# Shaping a minibinder for a myelin-associated glycoprotein-like target

A tyrosine on a short helix was the landmark of this site, on a myelin-associated glycoprotein-like protein from Pseudocrenilabrinae. A 72-residue minibinder surrounded that ring with side chains from two strands and its second helix, which ran on across the neighboring surface. All structures and binding effects here were computed, not measured.

Target: MSFVTVQSVNIMTGIMLLSLLFIPKPSTACPEYSDLFITAPTEMEALSGSCLQIPCSFSAAGPVKFDIRRAVFGVWIKNHSNVNKFPNNEISNSSGTVNIYPMKITGNLKEKNCTTLFSNLTTTYTNTYYFRIMNWPFRATAACDPLKIKIK

Starting binder: GKSRRLIPVFILDGGRLQEIVVEVEDPDEARAALARVKAASAQATSEEQDRAFDRSVDRVESALDEMEEEEQ

This is the structural model for those sequences.
């Protein structure tokens, strides 16, 4: 069976047909590890006792499609992006079931707008944050787009 | 028709991350794949590995959800 060359120099081109169906590729860039990306400031500062508005938009990629015909929920995650491994890092979601930090998404998620109001700031909120979309069956965290917030 | 899903996920091969395509034919195979990717994620030793496996978990969960919806 072959491919190219088949057996010619027996090599690569033929069996490679099967090899080509398995697309192993080395990946060194973070975008190749994410199905969600946000555009937002990478660093922000605010004063304790005030509020911070985070301008934010997102784009979705990957094999499962983002679909506005289904409910769209936004999730904010602190510290480390991997909420599957560290579920307690979820600190706010737009469904209201998690409300540990006062981060309210004010943008319309169906328009890919994740603009968020972070209220009642205290210095204990100084951290790195990540955004996640839940749009069953689509789910993804923008692990390549950390937002560092310093409250002073 | 809709028995098969092809899910691009990451594995470690000789200590290196490699993206492969996993074929699952039904929800039980997808659940088995999910368990394997979660186990790999628990043993990640770098941020790169952790991100790759986290995305792989999400992708397998999404595929499983689609497969279960199709069976209804």
């Amino acid at each position: 069976m072959s491919f190219v060359t088949v057996q010619s120099v027996n090599i690569m081109t033929g069996i490679m047909l099967l090899s080509l169906l398995f697309i192993p590729k080395p990946s060194t860039a973070c975008p190749e590890y994410s199905d969600l990306f946000i555009t937002a400031p990478t660093e922000m500062e605010a004063l304790s006792g005030s509020c911070l508005q985070i301008p934010c938009s997102f784009s979705a990629a990957g094999p499962v499609k983002f679909d506005i015909r289904r409910a769209v929920f936004g999730v904010w995650i602190k510290n480390h992006s991997n909420v599957n491994k560290f579920p307690n890092n979820e600190i706010s979601n737009s469904s209201g079931t998690v409300n540990i930090y006062p981060m309210k998404i004010t943008g319309n998620l169906k328009e890919k707008n994740c603009t968020t109001l972070f209220s009642n700031l205290t210095t204990t909120y100084t951290n790195t944050y990540y955004f996640r979309i839940m749009n069953w069956p689509f789910r993804a965290t923008a692990a390549c787009d950390p937002l560092k917030i310093k409250i002073k | 028709g809709k028995s098969r899903r092809l899910i691009p996920v990451f594995i470690l091969d000789g200590g290196r991350l490699q993206e492969i395509v996993v074929e699952v034919e039904d929800p039980d195979e997808a659940r088995a794949a999910l368990a394997r990717v979660k186990a790999a994620s628990a043993q990640a030793t770098s941020e790169e590995q952790d991100r790759a496996f986290d995305r792989s978990v999400d992708r397998v969960e999404s595929a499983l959800d689609e497969m279960e919806e199709e069976e209804q």

The landmark was the target's Tyr33. Each mutant was made from, and compared with, the working design, meaning the best binder so far. Edited residues always belonged to the binder.

## 1. Asp65→Glu

Asp65, on the second helix, hydrogen-bonded to and lay against the target's Trp136, and formed a salt bridge with its Arg139. Predicted affinity for the Asp65→Glu variant fell sharply.

Glutamate kept the salt bridge and touched the ring, but the tryptophan hydrogen bond vanished, and distant polar contacts rearranged. The extra methylene probably misplaced the carboxylate: equal charge did not ensure equal geometry.

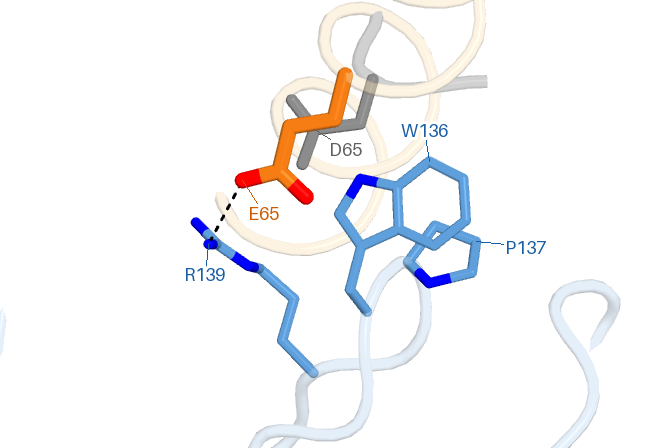
Asp65→Glu beside target Trp136, Pro137 and Arg139, with the old side chain gray, the new one orange and target residues blue. Here and below, any dashes link polar atoms that lie close in one sampled model; the description keeps to bonds found in a majority of the models.

## 2. Phe10→Ile and Asp54→Glu

Phe10, on the first strand, touched the target's Tyr33, while Asp54, on the second helix, met its Asn82 and hydrogen-bonded to its Asn84. With both edits, the binder was predicted to bind less avidly.

Ile10 still touched the tyrosine, but binder Glu48 lost hold of it. Glu54 traded the Asn84 bond for a salt bridge to target Arg132 and a hydrogen bond to target Thr141. These gains apparently did not cover the losses, though neither edit could be blamed alone.

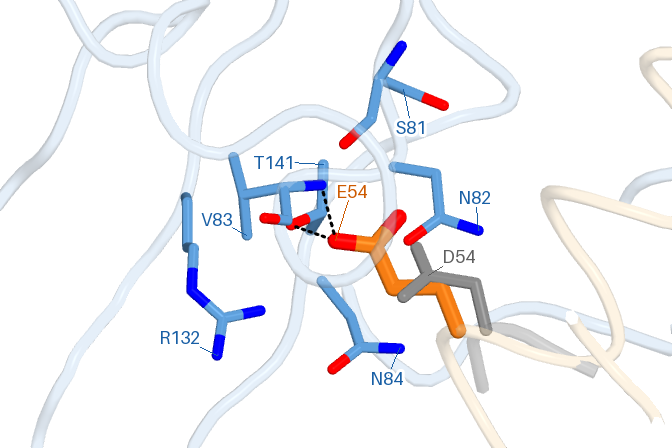
Asp54→Glu among target Asn82, Asn84, Arg132 and Thr141.

## 3. Leu17→Ile

Leu17, on the second strand, rested against the target's Tyr33. Where isoleucine replaced it, modelled affinity dropped steeply.

Ile17 made no lasting contact with the target. Isoleucine branches closer to the backbone, which probably kept its bulk from reaching the ring.

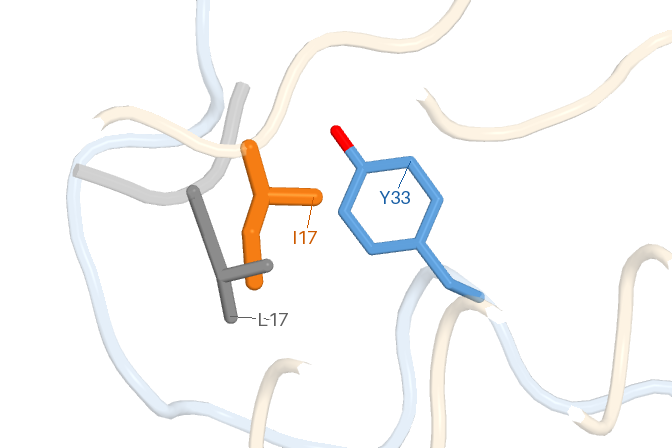
Leu17→Ile beside target Tyr33.

## 4. Ser62→Glu

Ser62, on the second helix, touched the target's Val64 and hydrogen-bonded to the backbone of its Pro137. The Ser62→Glu mutant was expected to bind far less avidly than the working design.

The binder shifted, and Glu62 only grazed target Arg139. A long carboxylate probably could neither fit there nor donate serine's hydrogen bond.

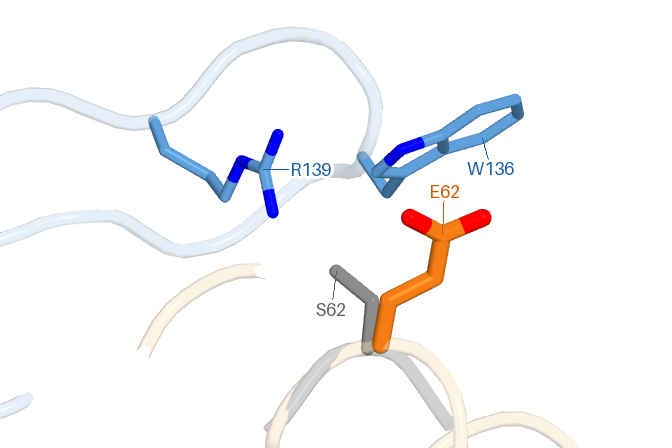
Ser62→Glu near target Trp136 and Arg139, with the old binder laid onto the new pose.

## 5. Asp50→Leu and Val57→Tyr

On the second helix, Asp50 hydrogen-bonded to the target's Asn82 and paired with its Lys85, while Val57 touched its Asn84. This pair was a large predicted regression from the working design.

No reliable binding arrangement emerged. Leucine could not replace the polar bonds, and tyrosine may have crowded the loop, but their effects were not separated.

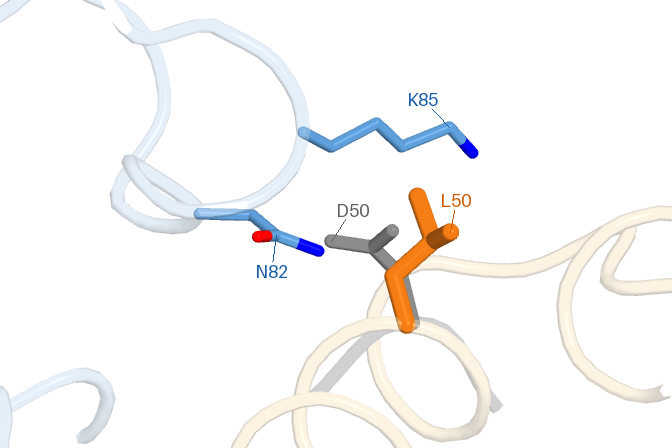
Asp50→Leu near target Asn82 and Lys85, with the variant laid onto the earlier design's pose.

## 6. Glu48→Pro and Glu66→His

Glu48, early in the second helix, touched and hydrogen-bonded to the target's Tyr33; Glu66, much further along, lay against its Val64 and Pro137. Introducing both edits gave much looser predicted binding.

The binder could not be placed with confidence. Proline would remove the tyrosine hydrogen bond and might distort the helix, although histidine could also have contributed.

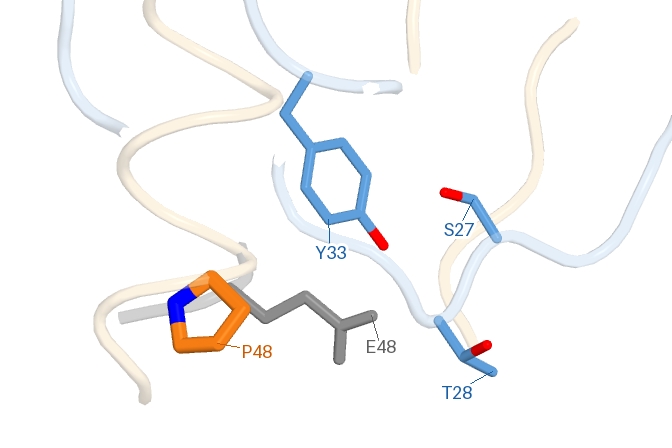
Glu48→Pro near target Ser27, Thr28 and Tyr33, with the variant laid onto the earlier design's pose.

## 7. Arg55→Asn

Arg55, on the second helix, stretched along the target's Tyr33, Ser34 and Asp35, bonding to the Glu32 backbone and forming a salt bridge with Asp35. Predicted affinity for the Arg55→Asn variant went up, and it became the working design.

Asn55 kept the tyrosine contact and hydrogen-bonded to Asp35, while binder Pro8 gained contact with target Pro63. A shorter side chain may have let the surfaces settle together, outweighing the lost salt bridge.

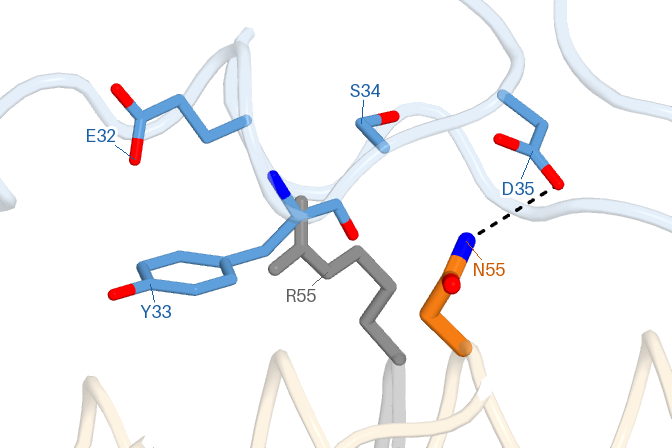
Arg55→Asn beside target Glu32, Tyr33, Ser34 and Asp35.

## 8. Glu66→Lys and Glu69→Leu

Near the second helix's end, Glu66 touched the target's Pro137 and Glu69 its Trp136. With these edits, the binder was expected to hold the target less avidly.

Both contacts survived, so they did not explain the decline. Removing acids and adding a base may have been unfavorable near target Arg70, Glu69's salt-bridge partner in the starting design.

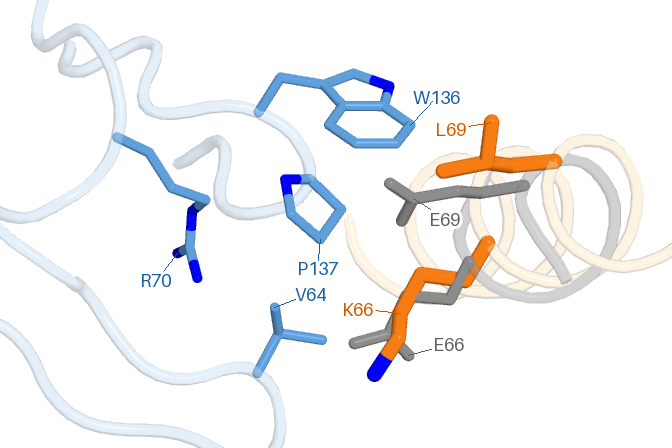
Glu66→Lys and Glu69→Leu near target Val64, Arg70, Trp136 and Pro137.

## 9. Asp54→Ser

Asp54 touched the target's Asn82 and hydrogen-bonded to its Asn84. Where serine replaced it, computed affinity was roughly preserved, and the edit was not kept.

Ser54 hydrogen-bonded to Asn82 instead, and neighboring bonds reshuffled. This polar loop seemed to offer interchangeable partners, making the charge dispensable.

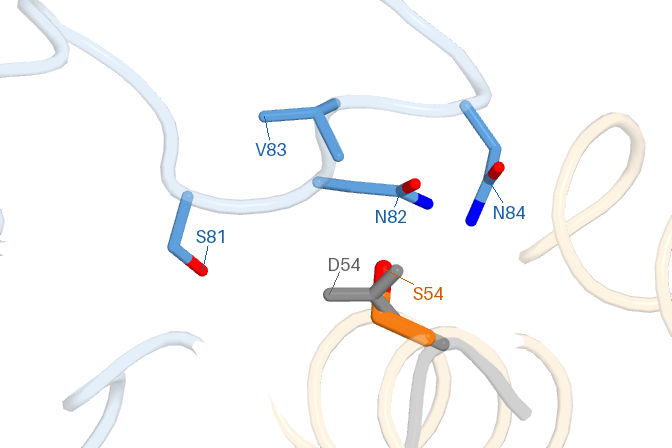
Asp54→Ser beside target Ser81, Asn82, Val83 and Asn84.

## 10. Val57→Lys and Glu69→Lys

Val57 rested on the target's Asn84, and Glu69 on its Trp136. The double mutant was predicted to bind far less avidly than the working design.

Each lysine retained the old contact. Repulsion from the target's Arg70, Arg132 and Arg139 was a plausible cause, though neither edit was tested alone.

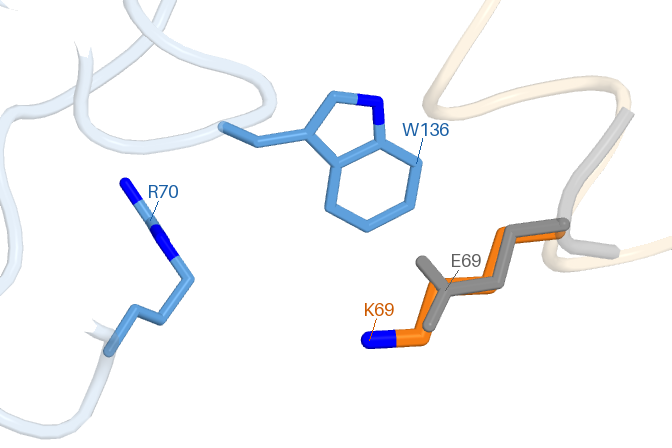
Glu69→Lys near target Arg70 and Trp136.

## 11. Phe10→Tyr

Phe10 set its ring against the target's Tyr33. Phe10→Tyr brought essentially no predicted change from the working design, which stayed in place.

Tyr10 kept that contact and hydrogen-bonded to the backbone of target Glu32. The new bond may merely have repaid the cost of stripping water from the hydroxyl.

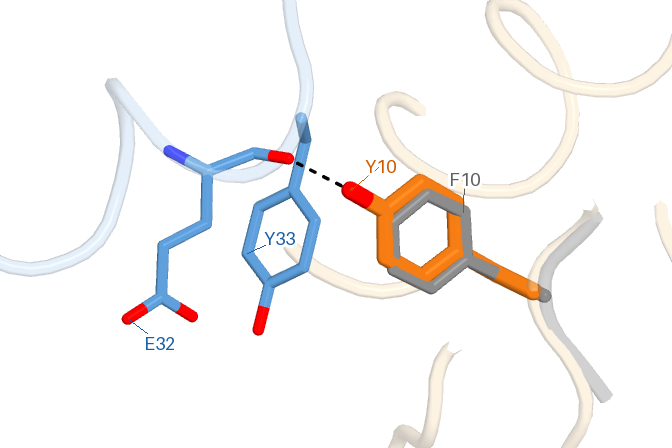
Phe10→Tyr beside target Glu32 and Tyr33.

## 12. Glu25→Leu

Glu25 sat in a binder loop, without a persistent target contact. Introducing leucine left predicted binding about steady, and the edit was set aside.

Leu25 also stayed clear of the target, so its hydrophobic surface presumably had nothing there to bury against.

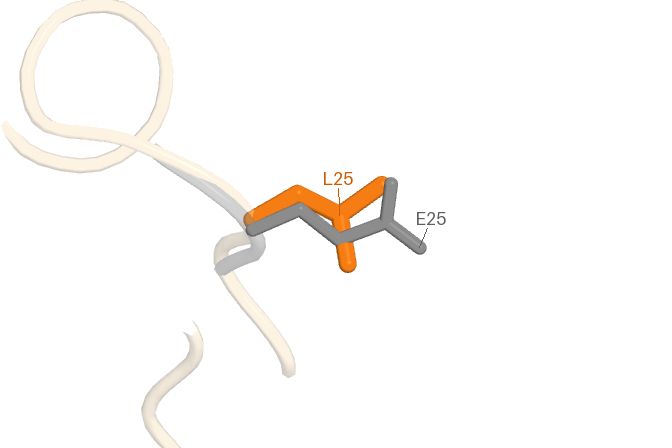
Glu25→Leu, with the old binder laid onto the new pose and no target residue close enough to draw.

## 13. Ser62→Leu

Ser62 lay against the target's Val64, bonded to the backbone of its Pro137. Predicted affinity for the Ser62→Leu variant plunged.

No dependable pose was found. Like glutamate, leucine was larger and lacked the hydroxyl, so crowding, the missing bond or both could have been responsible.

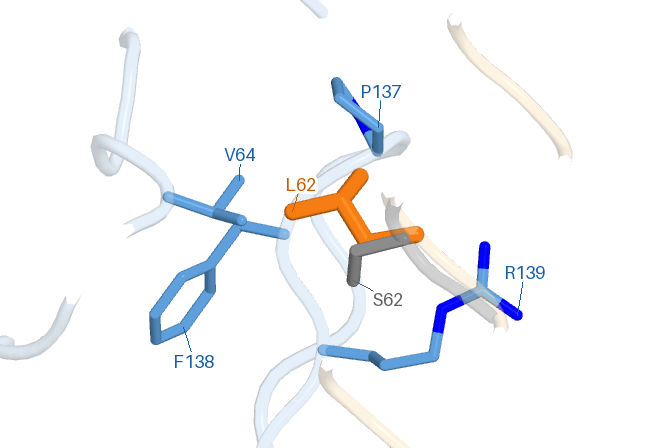
Ser62→Leu near target Val64, Pro137, Phe138 and Arg139, with the variant laid onto the earlier design's pose.

## 14. Asn55→Val

Asn55 touched the target's Tyr33 and hydrogen-bonded to its Asp35. With valine, the binder was predicted to bind much as before, and asparagine stayed.

Val55 kept only the tyrosine contact. Since both compact residues did better than arginine, size probably mattered more here than polar bonding.

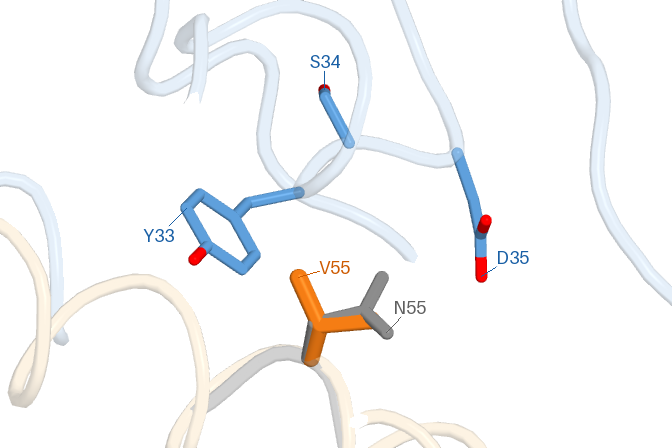
Asn55→Val beside target Tyr33, Ser34 and Asp35.

## 15. Glu23→Val

Glu23, on the second strand, had no regular partner on the target. Where valine replaced it, modelled affinity held about level, and the edit was dropped.

Val23 found no partner either, suggesting that this position lay outside the interface.

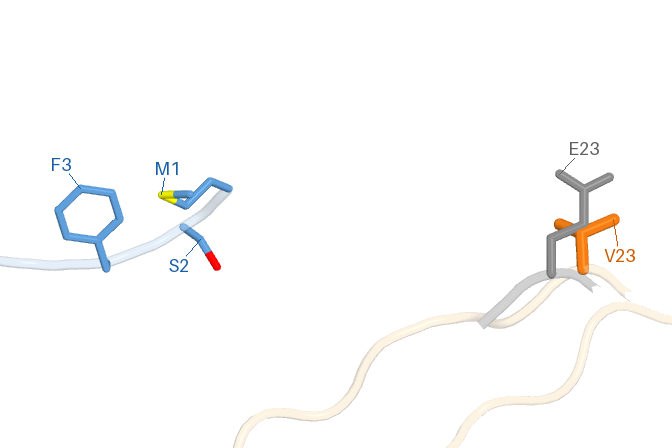
Glu23→Val with target Met1, Ser2 and Phe3.

## 16. Leu6→Val and Ser41→Asn

Leu6, on the first strand, made no sustained target contact; Ser41, on the first helix, hydrogen-bonded through its backbone to the target's Lys85. This mutant was expected to bind more avidly than the working design, and replaced it.

Val6 remained off the interface, while Asn41 hydrogen-bonded to target Asn82. Binder Ala44 took over the backbone bond to Lys85, and binder Asp54 gained backbone-involving bonds with target Asn84. A better-knit polar network was the likely reason, though neither edit was isolated.

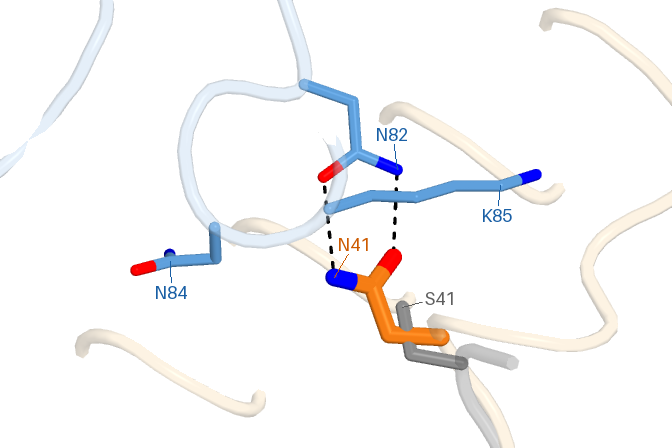
Ser41→Asn beside target Asn82, Asn84 and Lys85.

## 17. Ala40→Ser and Ser62→Ala

Ala40, on the first helix, did not consistently touch the target, whereas Ser62 met its Val64 and bonded to its Pro137 backbone. Together the edits marked a severe predicted regression.

Ser40 gained no contact. Ala62 touched both target residues without the hydrogen bond, and the binder shifted, losing links to target Asn82 and Tyr33. Alanine was unlikely to crowd anything, which pointed to the missing hydroxyl, although Ala40→Ser could not be excluded.

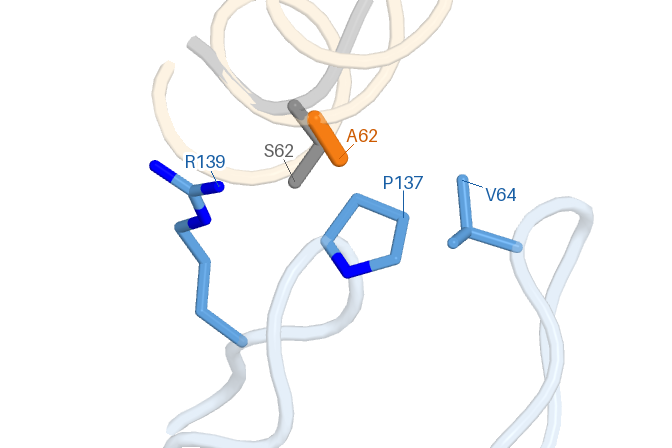
Ser62→Ala near target Val64, Pro137 and Arg139, with the old binder laid onto the new pose.

## 18. Phe10→Tyr

In the updated working design, Phe10 still leaned on the target's Tyr33. Introducing tyrosine left predicted binding largely unchanged, and it was not adopted.

Tyr10 again bonded to the target's Glu32 backbone, while binder Asn55 lost a bond to the Tyr33 backbone. The exchange apparently brought no net benefit.

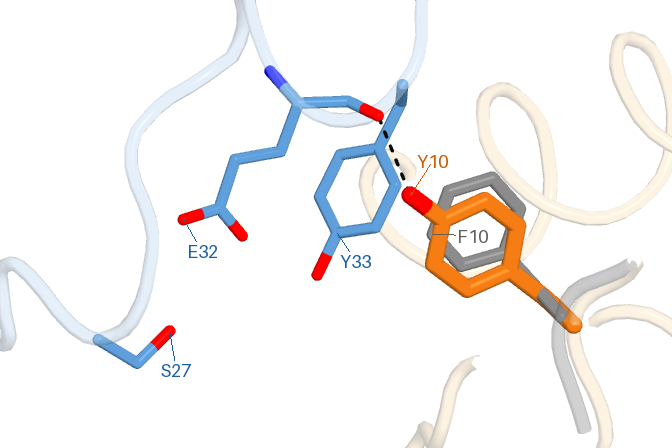
Phe10→Tyr near target Ser27, Glu32 and Tyr33.

## 19. Glu23→Val and Asp54→Ser

Glu23 lacked a stable target contact, while Asp54 touched the target's Asn82 and bonded extensively with its Asn84. Predicted affinity for this variant stayed about the same, so neither edit was kept.

Val23 remained unengaged, and Ser54 hydrogen-bonded to both asparagines. A short polar residue again seemed sufficient.

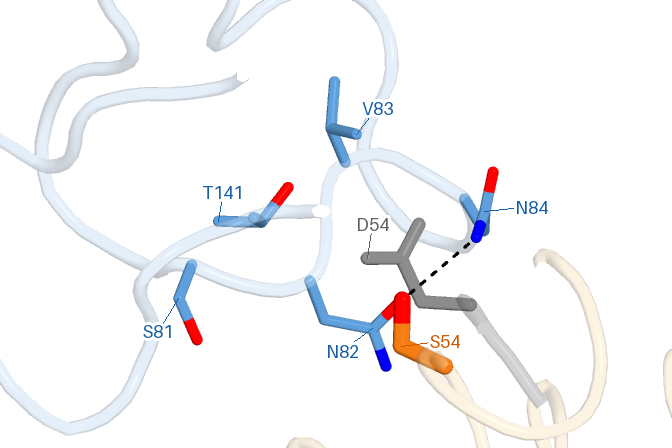
Asp54→Ser near target Asn82, Asn84 and Thr141.

## What the predictions favored

The best design was mutant 16, carrying Leu6→Val, Ser41→Asn and Arg55→Asn. Its interface was confidently modelled, and its predicted binding surpassed that of the starting binder.

Final binder: GKSRRVIPVFILDGGRLQEIVVEVEDPDEARAALARVKAANAQATSEEQDRAFDNSVDRVESALDEMEEEEQ

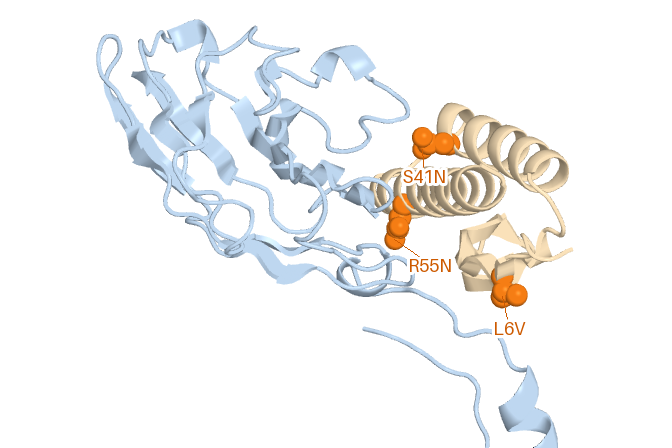
The whole final complex, with the target pale blue, the binder pale orange and side chains that differ from the start as orange spheres.

Around the target's Tyr33, the predictions favored leucine at binder position 17, an aromatic ring at 10 and a compact residue at 55, with Glu48 retained as a hydrogen-bond partner. Along the target's Asn82–Lys85 loop, they favored a polar network: Asn41, Asp50 and either aspartate or serine at 54, beside a small Val57.

At the target's Trp136, Pro137 and Arg139, they favored precise geometry, with serine at binder position 62 and aspartate at 65. The acids at 58 and 61, never edited, paired with target arginines, and Glu66 and Glu69 were best left in place.

The changes to avoid were replacing Ser62, lengthening Asp65, moving the branch of Leu17 and, on the evidence of paired edits only, adding lysines along the face that met the target's arginines. Hydrophobic edits away from the interface offered no predicted gain.